# Fitting a nanobody to the exposed aromatic rings of a DUF192 protein

The site on this bacterial DUF192 domain-containing protein posed a mixed chemical problem. Its helical part presented phenylalanine and tryptophan rings near positively charged side chains, while neighbouring strands and loops offered more hydrophobic surface alongside polar groups. A binder had to cover the greasy parts without stranding polar atoms that would otherwise bond to water.

Target sequence: MKTLRLINVRTQTEIVARCALADKFWTRGKGLLGRASLPADEGILLVPGVSIHMFGMKFPIDAVFLTKDDVVTDFVENLAPGKMHQSKASAGKPHSTLELAAGTIQRVGICIGDKIEREEVAT

Starting nanobody (VHH): EVQLVESGGGLVQTGGSLRLSCTASGSTAIIVAMGWYRQVPGTQYELVAGILITGETEYEDSVKGRFTISRDNAKNTLYLQMNSLKPEDTGMYYCVGMTTTADPPSWGQGTQVTVSS

All structures and changes in binding described here were computed, and none was measured. Residues are numbered sequentially along each chain, rather than by an antibody scheme. Every mutation was in the nanobody, and each mutant was compared with the baseline, the best design up to that point.

## 1. G50Y + L52Y

In CDR2, Gly50 only grazed the target's Phe25, while Leu52 rested against it. With tyrosines at both positions, the mutant came out far behind in the prediction. No reliable binding pose emerged. Two large rings may have overcrowded the space around Phe25, but neither could be blamed individually.

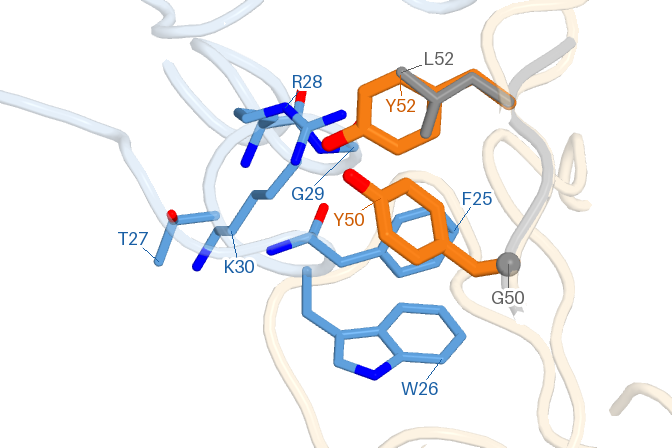
G50Y + L52Y laid onto the earlier pose near target Phe25 and Trp26, with old side chains gray, new ones orange and target residues blue. The close-ups each come from a single predicted structure, whose polar contacts are dashed; the discussion ignores those that don't recur across predictions.

## 2. E56Y + P105M

Glu56 in CDR2 lay against the target's Gly49 and Val50, hydrogen-bonding to the Val50 backbone and to Ser51. Pro105 in CDR3 touched target Trp26. The prediction put this pair behind the baseline.

Tyr56 turned to target Arg28 and Pro48, hydrogen-bonding to the arginine, and the binder's Thr54 lost its packing on Ser51. Met105 still reached Trp26. Giving up the glutamate's bonds was a plausible cost, although the methionine may also have contributed.

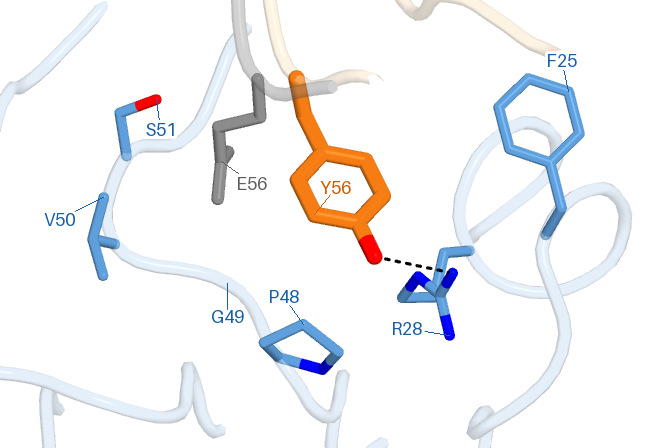
E56Y with target Arg28, Pro48, Gly49, Val50 and Ser51.

## 3. L52D + V96A

Leu52 covered part of the target's Phe25, and Val96 in CDR3 sat against target Trp26. This mutant finished well behind in the prediction.

Ala96 kept the tryptophan contact, but Asp52 hardly reached Phe25. The binder's Thr54 gained a hydrogen bond to target Ser51, while its Val32 lost target Leu33. A short, charged side chain was probably a poor cover for an aromatic ring.

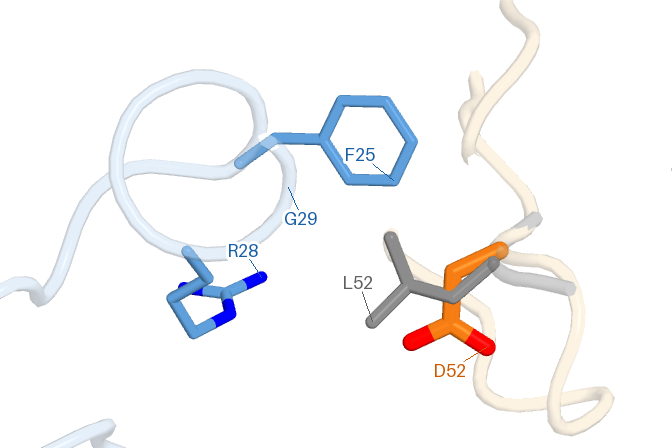
L52D beside target Phe25, Arg28 and Gly29.

## 4. T54Y

Thr54 in CDR2 nestled against Ser51 and His53 on a target strand. Tyrosine here fell far behind in the prediction.

The ring reached target His53, Phe55 and Met84 but left Ser51. The binder's Glu56 also lost its packing on Gly49 and Val50 and its bond to the Val50 backbone. The extra bulk seemed to gain contacts at a neighbour's expense.

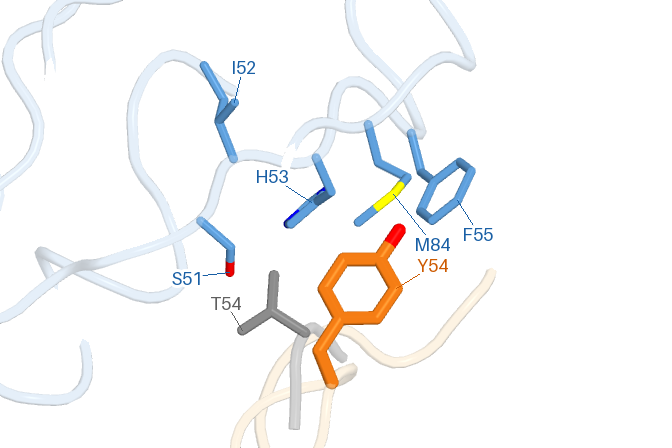
T54Y among target Ser51, His53, Phe55 and Met84.

## 5. L52F + V96A

Leu52 and Val96 again started against the target's Phe25 and Trp26, respectively. This combination came out ahead in the prediction and became the baseline.

Phe52 spread across target Phe25, Arg28 and Gly29, and Ala96 stayed on Trp26. The binder's Thr54 gained a hydrogen bond to target Ser51, and Glu56 gained one to that residue's backbone, although Glu58 came off Phe25. Mutant 3 shared V96A, so phenylalanine was clearly preferred to aspartate at 52, probably because its flat, nonpolar face covered the helix. Whether V96A itself helped remained unknown.

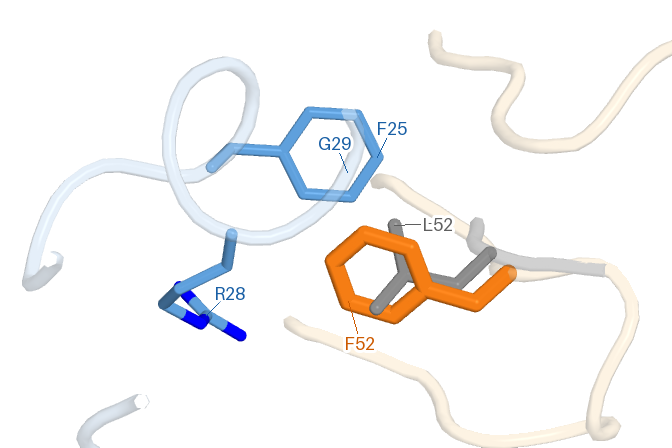
L52F against target Phe25, Arg28 and Gly29.

## 6. V32S + E58W

Val32 in CDR1 leaned on the target's His53, and Glu58 in CDR2 formed a salt bridge with target Arg28. Replacing both left the mutant far behind in the prediction, without a trustworthy pose. Losing a nonpolar contact, losing the charge pair or adding a bulky indole could each have been responsible.

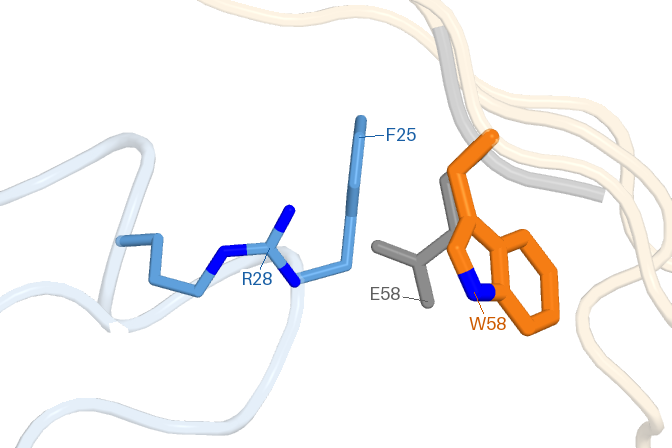
E58W laid onto the earlier pose near target Phe25 and Arg28.

## 7. I51V

Ile51 in CDR2 made only glancing contact with the target's Phe25. Valine came out about level in the prediction, and the baseline kept isoleucine. The shorter side chain was equally peripheral, which suggested that the missing methyl group did little at the interface.

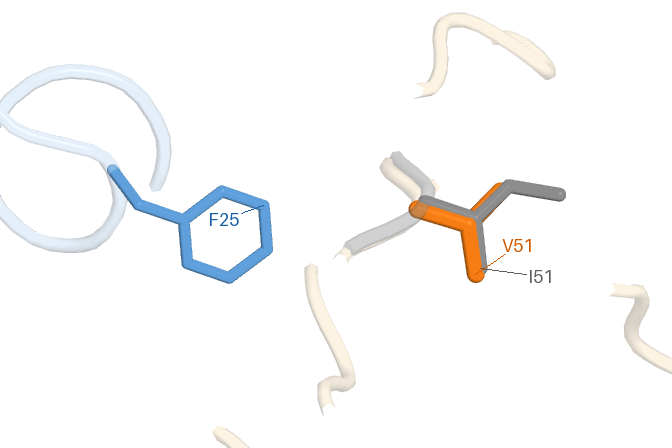
I51V near target Phe25.

## 8. M34W + P105L

Met34 in CDR1 just brushed the target's Phe25 and Trp26, whereas Pro105 packed against Trp26. Together, the mutations landed far behind in the prediction.

Trp34 only skimmed Phe25, Leu105 held no stable contact with the target, and the binder's Ile30 lost target Phe55. Removing proline's rigid ring might have loosened CDR3, but this mutant alone could not separate the two mutations.

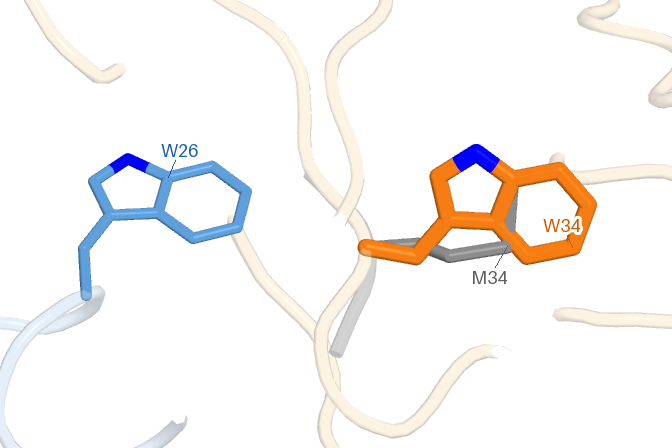
M34W with target Trp26.

## 9. I53F

Ile53 in CDR2 touched both His53 and Phe55 of the target. The prediction placed phenylalanine a long way behind. It kept Phe55 but lost the histidine, suggesting that a branched aliphatic side chain fitted against both rings better than another flat ring did.

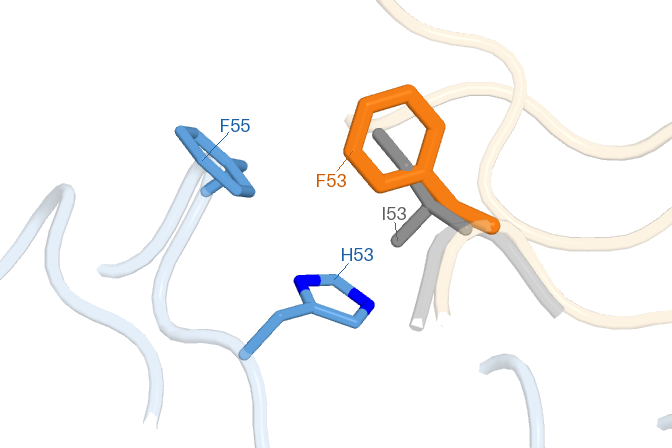
I53F beside target His53 and Phe55.

## 10. M34R + F52L

Met34 lay at the fringe of the target's Phe25 and Trp26, while Phe52 covered target Phe25, Arg28 and Gly29. This mutant came out behind in the prediction.

Arg34 remained marginal, and Leu52 reached only Phe25. The binder's Glu58 returned to Phe25, and Glu56 lost its bond to the target's Ser51 backbone. That partial reversal of mutant 5 was consistent with Phe52 being useful, though the arginine could have carried its own penalty.

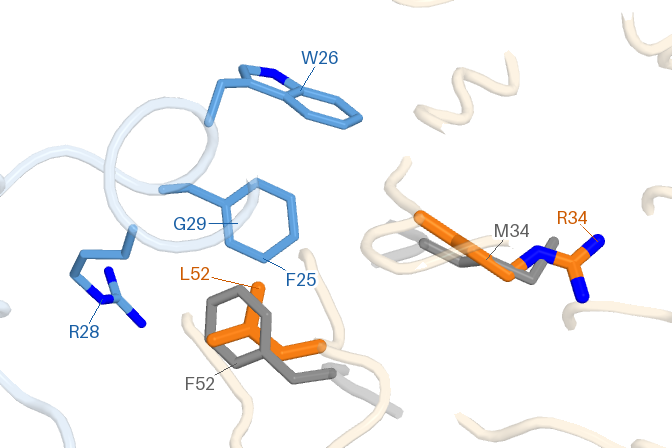
M34R + F52L near target Phe25, Trp26, Arg28 and Gly29.

## 11. M34W

Met34, with its faint contacts to the target's Phe25 and Trp26, was now replaced alone. Tryptophan moved ahead in the prediction and was carried into the baseline.

Trp34 scarcely touched Phe25, so direct contacts did not explain the gain. Better packing within the nanobody was one possibility. Since mutant 8 differed only by P105L, its large setback could now be traced to that mutation, at least alongside Trp34.

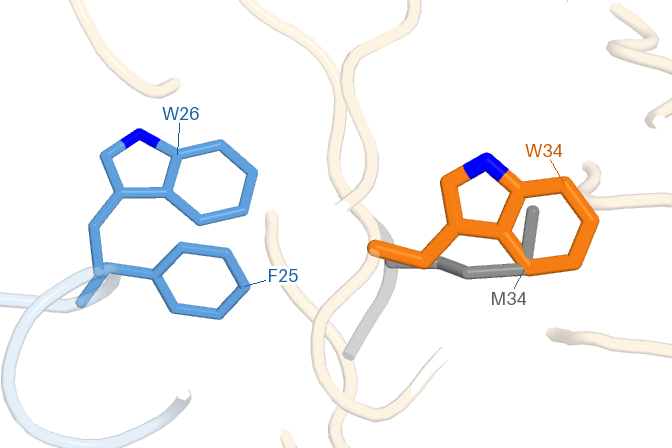
M34W near target Phe25 and Trp26.

## 12. T54I

In this baseline, Thr54 contacted the target's Ser51, His53 and Met84. Isoleucine trailed far behind in the prediction.

It touched the same residues, leaving no obvious explanation in the contacts. Taken with T54Y, the result suggested that this spot suited a small side chain, perhaps one with a hydroxyl close to the backbone.

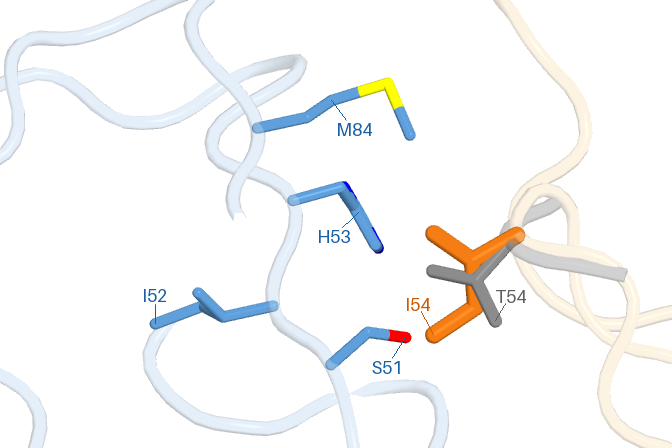
T54I with target Ser51, His53 and Met84.

## 13. A33S + G50N

Ala33 in CDR1 was tucked against the target's Phe25 and Trp26, and Gly50 sat at the edge of Phe25. The mutant came out far behind in the prediction, and no dependable pose was found. Both mutations added size and polarity beside aromatic rings, so either might have interfered. As in mutant 1, Gly50 was not tested alone.

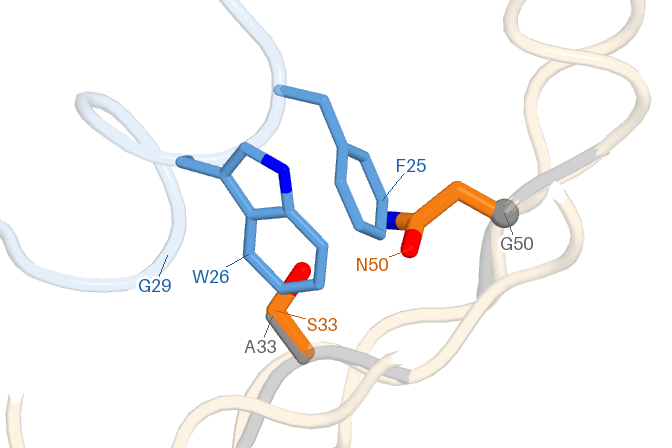
A33S + G50N laid onto the earlier pose by target Phe25, Trp26 and Gly29.

## 14. V32A + A102G

Val32 contacted the target's Leu33 and His53, and Ala102 in CDR3 also met Leu33. Trimming both put the mutant far behind in the prediction, with no credible pose. The pair may have removed too much nonpolar cover from Leu33, and glycine could also have made the loop more flexible.

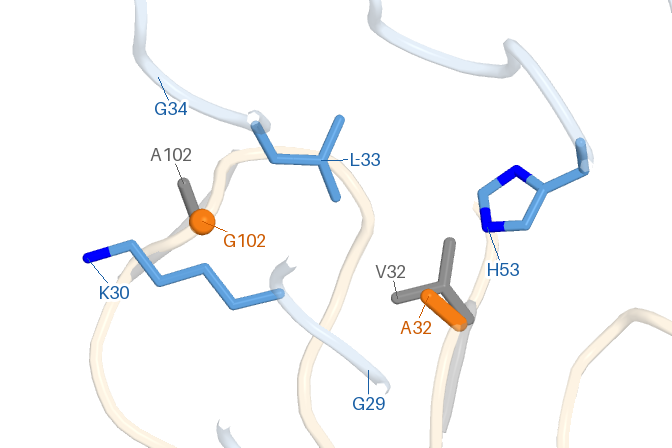
V32A + A102G laid onto the earlier pose around target Leu33 and His53.

## 15. E56Q

Glu56 packed against the target's Val50 and hydrogen-bonded to the backbones of Val50 and Ser51, with a further bond to Ser51. Glutamine slipped behind in the prediction.

Gln56 only grazed the target from Pro48 to Ser51, while the binder's Glu58 regained Phe25. A carboxylate accepts hydrogen bonds at both oxygens, and the similarly sized amide apparently could not sustain the same network. Tyrosine had also abandoned those bonds.

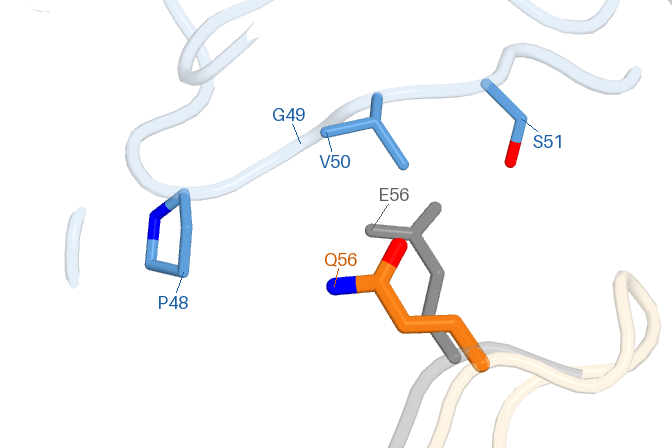
E56Q alongside target Pro48, Gly49, Val50 and Ser51.

## 16. V32L + A102W

Val32 and Ala102 shared the target's Leu33, with Val32 also on target His53. Enlarging both sent the mutant far behind in the prediction.

Leu32 contacted target His53 and Phe55, and Trp102 reached Lys30 and Gly34, so neither held Leu33. The binder's Met98 gained target Gly29, but Ile30 lost Phe55. With mutant 14, this suggested that the original pair was well sized for the site, although neither position was isolated.

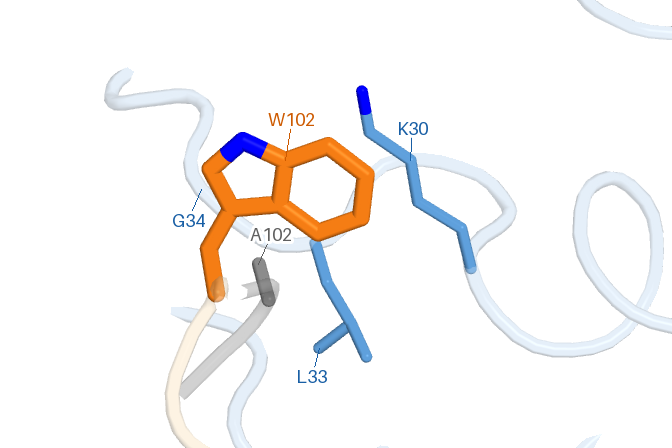
A102W near target Lys30, Leu33 and Gly34.

## What this target wants from a binder

The best design was mutant 11, carrying M34W + L52F + V96A. It came out ahead of the starting nanobody in the prediction, with a confidently modelled interface.

Final sequence: EVQLVESGGGLVQTGGSLRLSCTASGSTAIIVAWGWYRQVPGTQYELVAGIFITGETEYEDSVKGRFTISRDNAKNTLYLQMNSLKPEDTGMYYCAGMTTTADPPSWGQGTQVTVSS

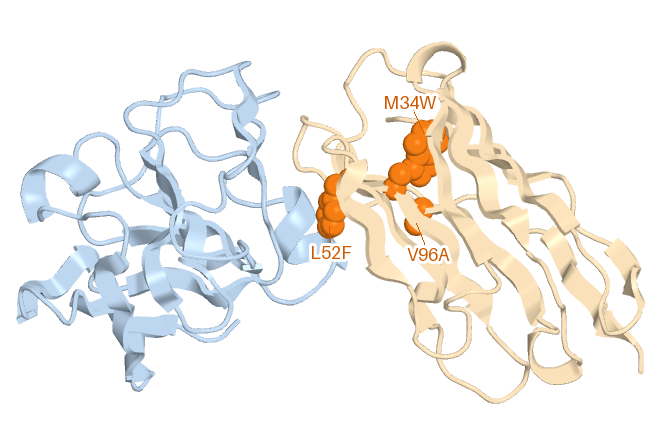
The final complex, with the target pale blue, the binder pale orange and side chains that differ from the start shown as orange spheres.

The predictions favored close, largely nonpolar cover of the target's Phe25 and Trp26. The binder's Phe52 and framework Leu47 met Phe25, and Ala33 touched both rings. Ala96, Met98, Pro105 and the hydrogen-bonding framework Tyr37 surrounded Trp26. Tryptophan was preferred to methionine at binder position 34 despite little direct contact.

Elsewhere, the predictions favored modest side chains: Val32 and Ala102 on target Leu33, Ile53 on target His53 and Phe55, and Thr54 beside target Ser51. The binder's Ile30 and Thr100 also covered Phe55. Glu56 supplied the preferred carboxylate for target Val50 and Ser51, while Glu58 paired with Arg28, though its value was never tested alone.

The predictions argued against aspartate at binder position 52, phenylalanine at 53, larger residues at 54, glutamine at 56 and leucine at 105. Paired mutants also gave reason for caution about filling in Gly50 or resizing positions 32 and 102.